Our target is a TetR family transcriptional regulator from Actinomycetes: MTETRRSGAETRERILAVAREHFARQGYDRTTIRAIASEAQIDPSMVMRYFGSKEELFTSAASIDLALPDLTAVPVDEVGRTMVTHFVRMWDSDGTLMALLRRAASDAGAAEQMRSMFAAQVARAVAPVCPDPSQVPRRAALAASQLLGIALSRYVLVLPPIVDMTPEEIVDWVAPTVQRYLTAPE

Our starting design is a minibinder of 64 residues: SDEQAQRRTHIPFLQFQLYRLSAEMAAKARAGEADSPEGRRLQRMYAEEHETLQKLQKEDAADQ

The site takes in a target helix carrying Arg20, Glu21, Phe23 and Ala24, the loop after it, a stretch from Phe58 to Ile64, and a neighbouring helical surface around Thr96. The binder lays its first helix across this site, while its second helix passes by the target's Glu21 and Ala24. Every structure and binding effect here is computed, and none is measured. Each round makes changes to the best design so far, which we call the parent.

We begin with Gln15Met and Arg20Glu, after which the binder is predicted to lose affinity. Both sit on the first helix. Gln15 has no lasting contact, but the binder's Arg20 hydrogen-bonds to the backbone of target Ala61 and Ser63, despite lying against the target's own Arg20. Glutamate would remove that repulsion but cannot donate those bonds, which may be why the variant has no reliable placement.

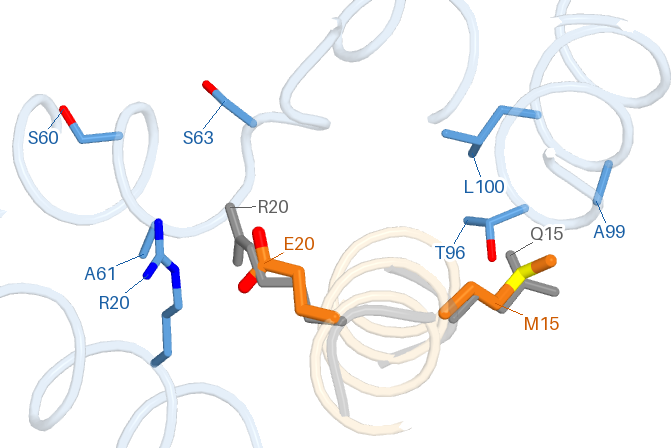
Arg20Glu and Gln15Met on the parent's pose, with old side chains gray, new ones orange, and target residues, including Arg20, Ala61 and Ser63, blue. Each close-up shows one of several predicted models, with close polar atoms joined by dashes; a bond that most other predictions lack is treated as absent in the text.

Round two brings Tyr19Ile and Met45Leu, and the predicted interface is better than the parent's. Tyr19 only grazes target Thr96, whereas isoleucine settles against Ala99, Leu100 and Arg103. A compact, branched hydrocarbon seems to suit that largely nonpolar patch. On the second helix, leucine rests against target Glu21 as methionine does. The contacts point toward position 19, though the pair shares the credit, and both changes go forward.

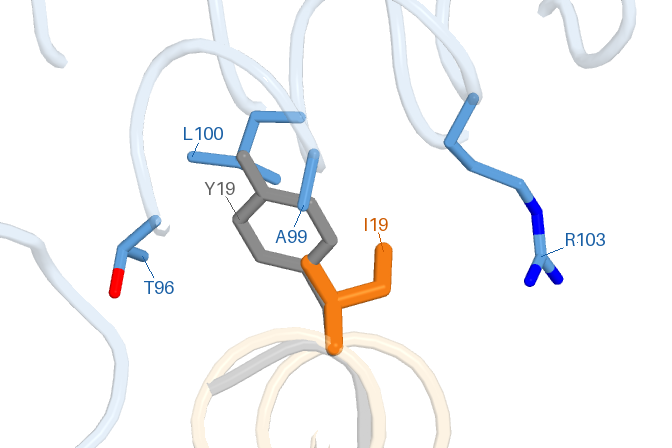
Tyr19Ile by target Thr96, Ala99, Leu100 and Arg103, with the old binder laid onto the new pose.

Next come Phe16Trp and Ile19Phe, a large computed step back. In the parent, Phe16 lies among target Ala62, Ser63, Ile64 and Leu100, and Ile19, one helical turn away, shares Leu100. Both replacements are bigger, so crowding is plausible, although the variant yields no dependable structure in which to check.

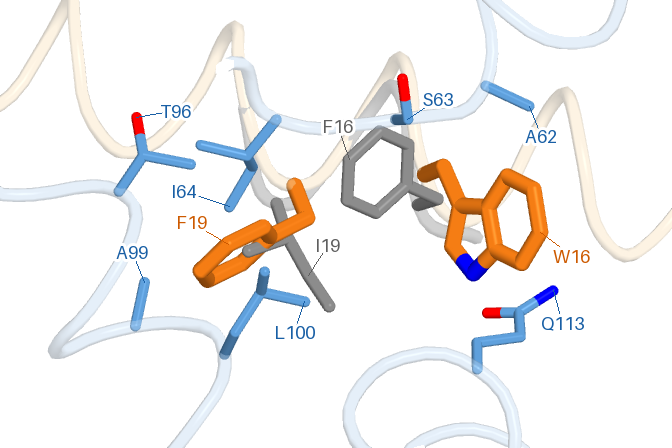
Phe16Trp and Ile19Phe on the parent's pose, near target Ala62, Ile64, Ala99 and Leu100.

The variant with Leu14Phe and Phe16Tyr looks, in prediction, like a far worse binder. Leu14 normally touches target Ala24, and phenylalanine puts a rigid ring there. Tyrosine adds a hydroxyl to the ring that meets target Ile64 and Leu100. Extra bulk or a buried polar group could explain why no convincing complex emerges.

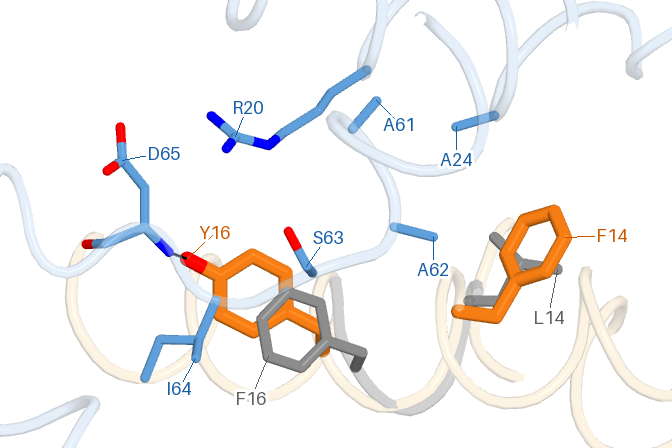
Phe16Tyr and Leu14Phe with target Ala24, Ala62, Ser63 and Ile64.

After Phe13Val and Leu45Asn, in round five, we expect a large loss of affinity. The parent's Phe13 nests in a pocket formed by target Arg20, Phe23, Ala24, Phe58, Ala61 and Ala62. Valine is probably too short to fill it, and asparagine offers less hydrocarbon to lay against target Glu21. The variant's position is uncertain, and we cannot separate the two effects.

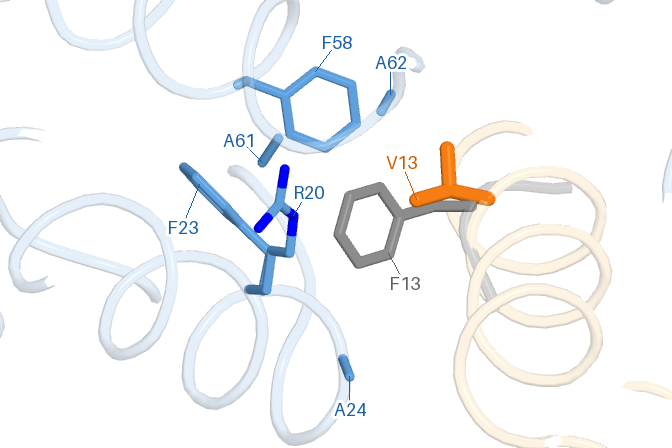
Phe13Val on the parent's pose, among target Phe23, Ala24, Phe58 and Ala61.

With His10Tyr and Phe16Trp, the modelled interface is far worse than the parent's. His10 hydrogen-bonds to the target backbone at Phe23, Ala24 and Gly27, where the helix gives way to a loop. Such bonds depend on geometry that the longer tyrosine is unlikely to reproduce. Tryptophan again enlarges position 16, and the binder finds no clear seat.

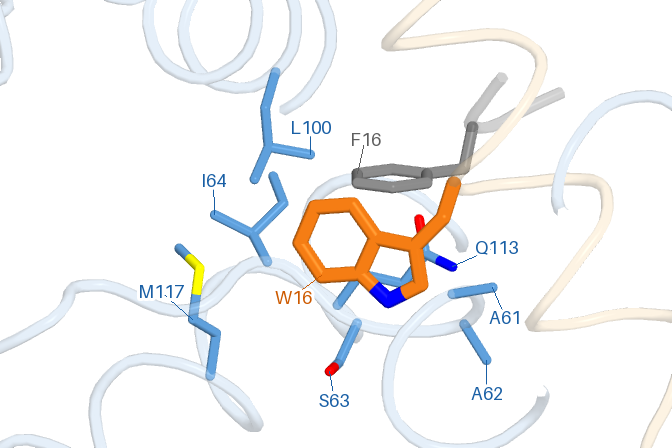
Phe16Trp with target Ala62, Ile64, Leu100 and Gln113.

Round seven is Arg41Met alone, a predicted improvement on the parent. Arg41, on the second helix, forms a salt bridge with target Glu21, while methionine makes no consistent contact. Exposed salt bridges often contribute little, since water competes for both charges, but the contacts do not explain an actual gain. Met41 joins the parent.

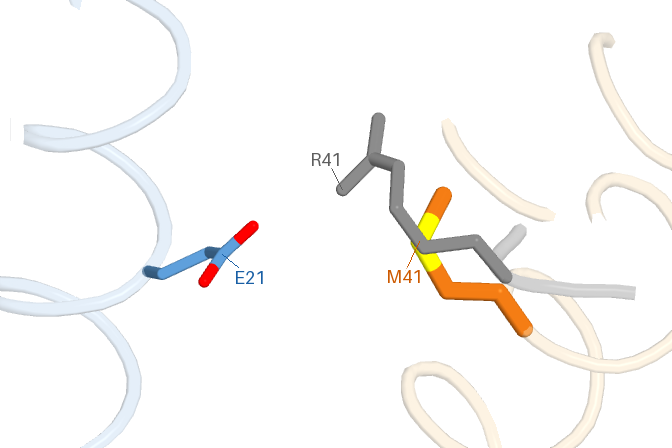
Arg41Met beside target Glu21.

The Leu14Ile and Ala23Glu variant looks much weaker in the computation. The binder's Ala23 sits against target Gly95, a close approach that probably leaves little room for a long, charged side chain. Isoleucine, meanwhile, moves the branch point of the residue touching target Ala24. Either could be responsible, and no trustworthy arrangement of the two proteins results.

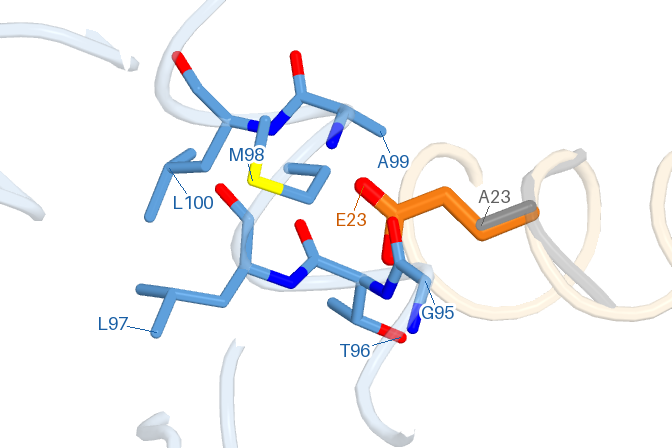
Ala23Glu on the parent's pose, near target Gly95, Thr96 and Ala99.

After Glu49Phe, the binder is predicted to lose a great deal of affinity. Glu49 reaches from the second helix to target Ala24, and with phenylalanine there the binder cannot be placed with any certainty. This single change owns the loss. Perhaps the ring is too broad for the space, even though its neighbour would be a nonpolar alanine.

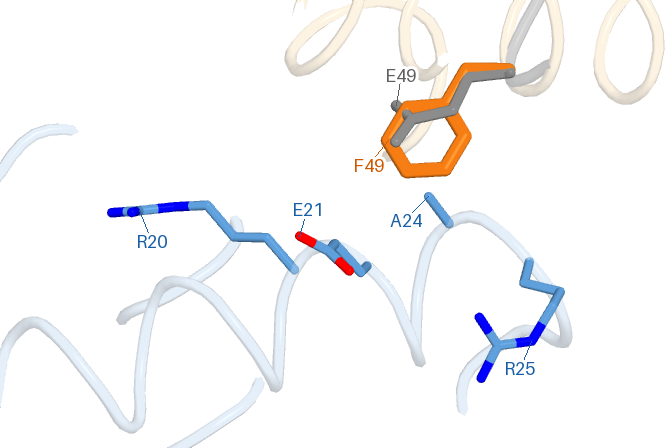
Glu49Phe on the parent's pose, near target Glu21, Ala24 and Arg25.

In round ten, Phe13Arg and Glu49Leu give a computed interface far poorer than the parent's. Arginine would bring a positive charge into the pocket lined by target Phe23 and Phe58, next to the target's Arg20. That looks costly, but leucine also alters the contact with target Ala24, and we have no credible complex to help divide the blame.

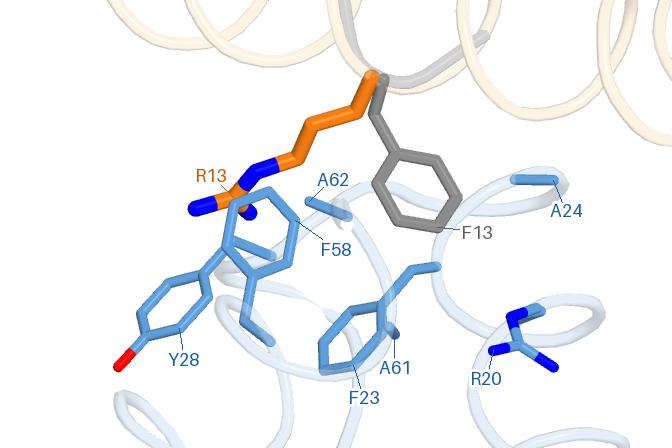
Phe13Arg on the parent's pose, among target Arg20, Phe23 and Phe58.

Now we have Gln17Ser with Thr52Ile, a modelled advance on the parent. Thr52, on the second helix, only brushes target Ala24 and Arg25, while isoleucine leans on Arg25, presumably along the hydrocarbon part of that side chain. Serine gives up Gln17's contact with target Arg20, and the binder's Arg20 loses its bonds to the backbone of target Ala61 and Ser63. The new packing may outweigh those losses. Both changes are kept.

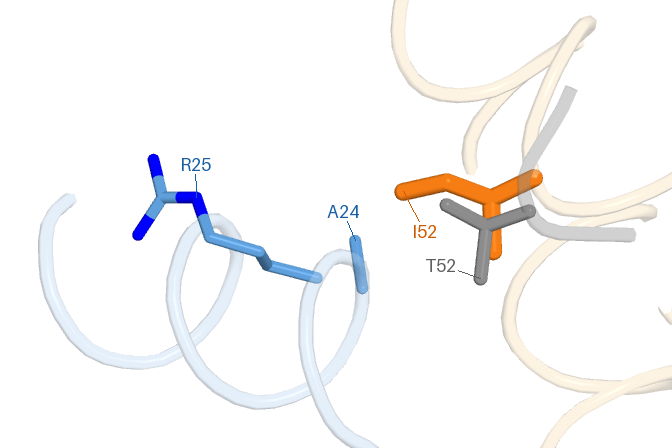
Thr52Ile beside target Ala24 and Arg25.

The Phe16Gln and Ile19Val variant looks like a far worse binder in the model. Glutamine hydrogen-bonds to the backbone of target Ala62 and touches Ile64 and Gln113, but loses the ring's contacts with Ser63 and Leu100. Valine keeps target Ala99 and Leu100 but falls short of Arg103. Elsewhere, the binder's Pro12 backbone bonds to target Gln113, and its Arg20 regains the bond to Ser63. Apparently these added hydrogen bonds cannot pay for the lost packing.

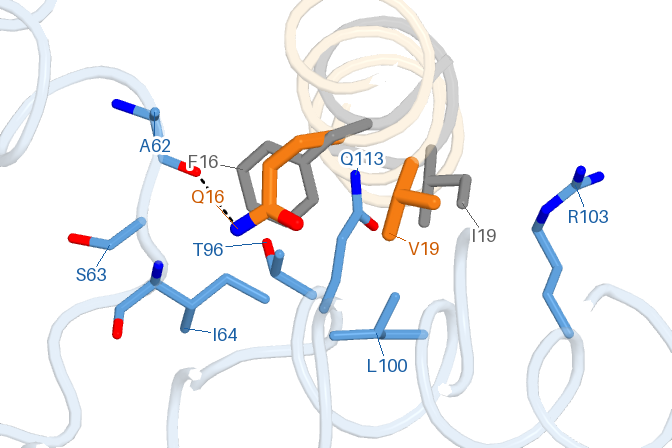
Phe16Gln and Ile19Val with target Ala62, Ile64, Leu100, Arg103 and Gln113.

After His10Gln and Phe16Ser, predicted affinity falls steeply. Glutamine can form hydrogen bonds, but may not match histidine's fit to the target backbone around Ala24 and Gly27. Serine would leave most of the ring's space beside target Ile64 and Leu100 empty. How this variant would sit remains unresolved.

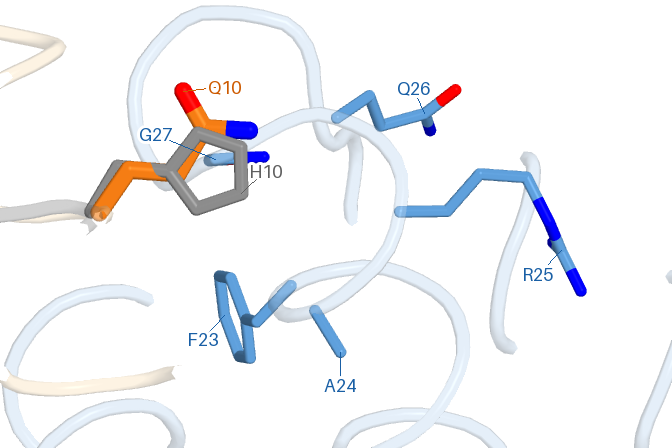
His10Gln on the parent's pose, by target Phe23, Ala24, Gln26 and Gly27.

For Ala23Trp, in round fourteen, the interface is expected to be far worse than the parent's. Alanine's methyl group now tucks against target Gly95 and Thr96, and with tryptophan there is no well-defined complex. Because this change comes alone, it supports the idea that the two helices pass too closely here to admit bulk.

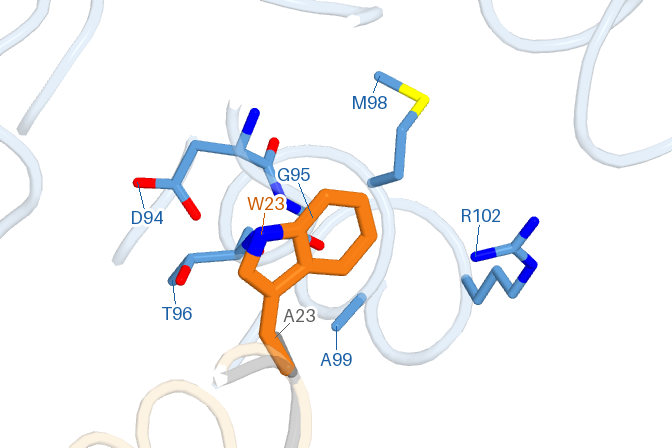
Ala23Trp on the parent's pose, near target Gly95, Thr96 and Ala99.

Then come Ile19Met and Glu49Arg, a large predicted regression. Methionine holds target Ala99 and Leu100 but, like valine, misses Arg103. Arginine still touches target Ala24, while the binder's Leu45 loses contact with Glu21. Reversing a charge near the target's Arg20 and Arg25 may also hurt, since the modest contact losses hardly explain so large a drop.

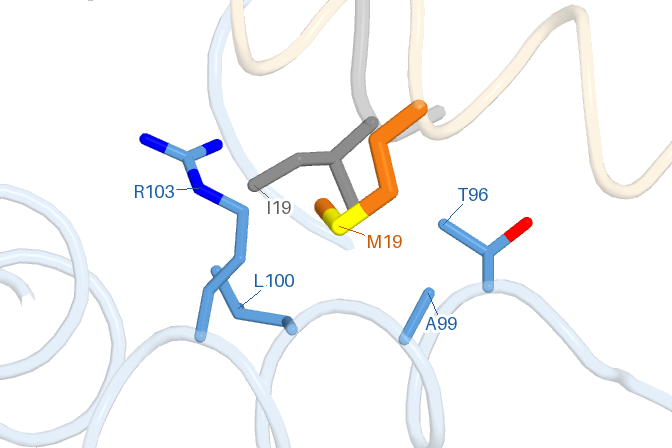
Ile19Met with target Thr96, Ala99, Leu100 and Arg103.

The Ser17Gln and Met41Arg variant looks, by computation, like a better binder than the parent. Neither outgoing residue has a regular partner. Glutamine lightly touches target Arg20 and Ala24, arginine restores the salt bridge to Glu21, and the binder's Arg20 again bonds to the backbone of target Ser63. Both reversions go forward. Since removing Arg41 helps in round seven, either its value depends on its surroundings or glutamine supplies this gain.

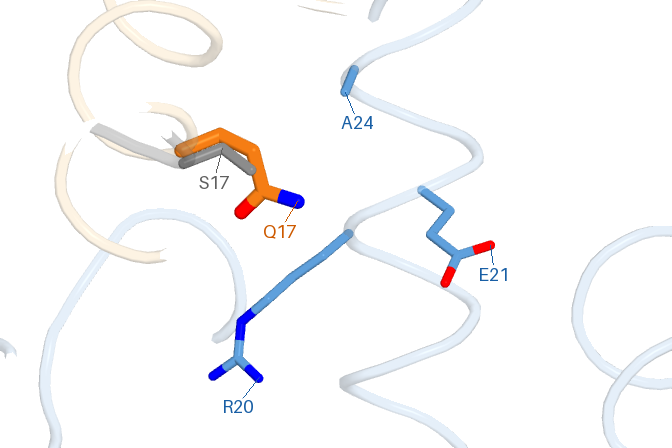
Ser17Gln near target Arg20, Glu21 and Ala24.

After Phe13Ile and Leu14Lys, the binder is expected to have much less affinity than the parent. Isoleucine is hydrophobic, but lacks the flat ring that meets target Phe23 and Phe58. Lysine puts a charge where leucine covers target Ala24. Either mismatch could account for the lack of a settled binding position.

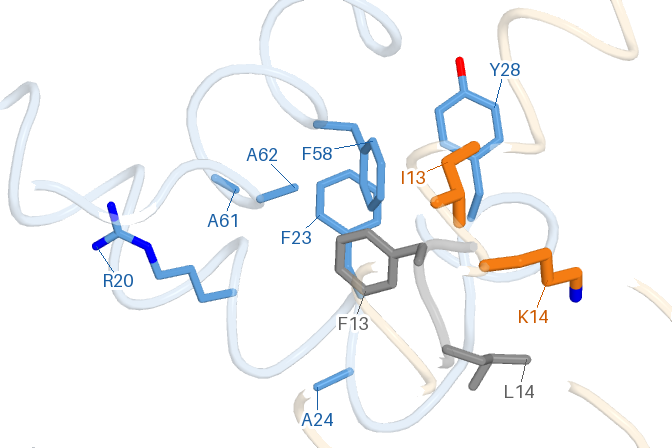
Phe13Ile and Leu14Lys with target Arg20, Phe23, Ala24 and Phe58.

With Phe13Lys and Ala23Thr, the predicted interface is far worse than the parent's. Lysine would bury a charge in the pocket that Phe13 fills, and threonine adds a branch where alanine meets target Thr96. The variant cannot be reliably positioned, so both explanations are inferences, though they agree with the other changes at these positions.

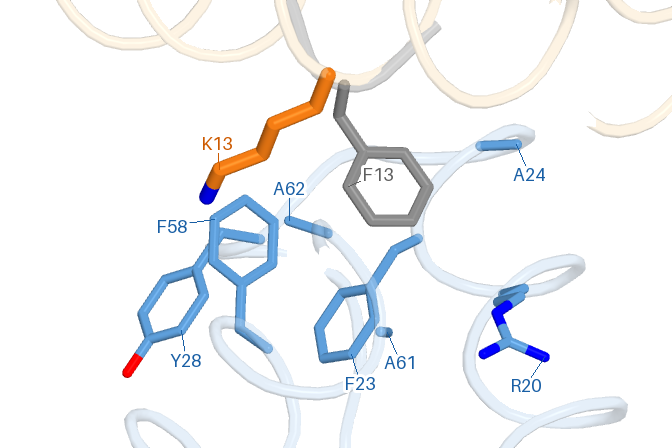
Phe13Lys on the parent's pose, among target Arg20, Phe23, Phe58 and Ala62.

The best design overall is therefore the one from round sixteen: SDEQAQRRTHIPFLQFQLIRLSAEMAAKARAGEADSPEGRRLQRLYAEEHEILQKLQKEDAADQ

It differs from the start by Tyr19Ile, Met45Leu and Thr52Ile, and is predicted to bind far better, in a confidently modelled complex.

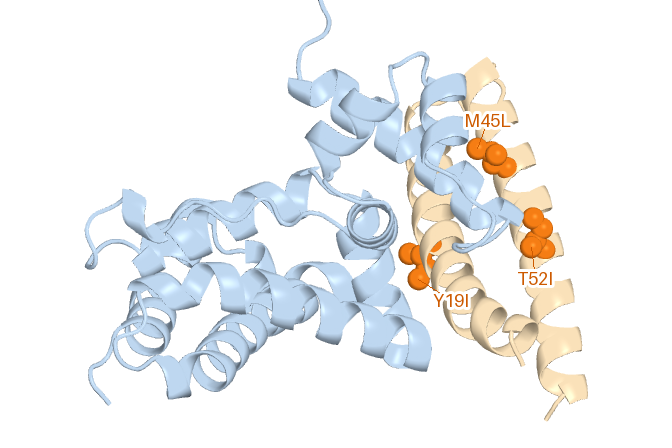
The whole final complex, with the target pale blue, the binder pale orange, and side chains that differ from the start as orange spheres.

So what does this target want from a binder? The predictions favor a first helix that offers His10 to the target backbone around Ala24, Phe13 to the pocket at Phe23 and Phe58, and Phe16 to the surface at Ile64 and Leu100. Around these, they favor Leu14 against target Ala24, Ile19 reaching from Ala99 to Arg103, and a small Ala23 beside Thr96. The binder's Gln6 and Arg20 add hydrogen bonds to target Asp29 and Ser63, respectively.

On the second helix, the favored design has aliphatic Leu45 and Ile52 against target Glu21 and Arg25, and keeps Glu49 by Ala24. The evidence for its Arg41 salt bridge is mixed.

The clearest things to avoid are large aromatic side chains at binder positions 23 and 49, since each fares badly alone. The paired changes also argue, less directly, against charged or smaller residues at 13, larger or more polar ones at 16, and trading nonpolar packing for extra hydrogen bonds.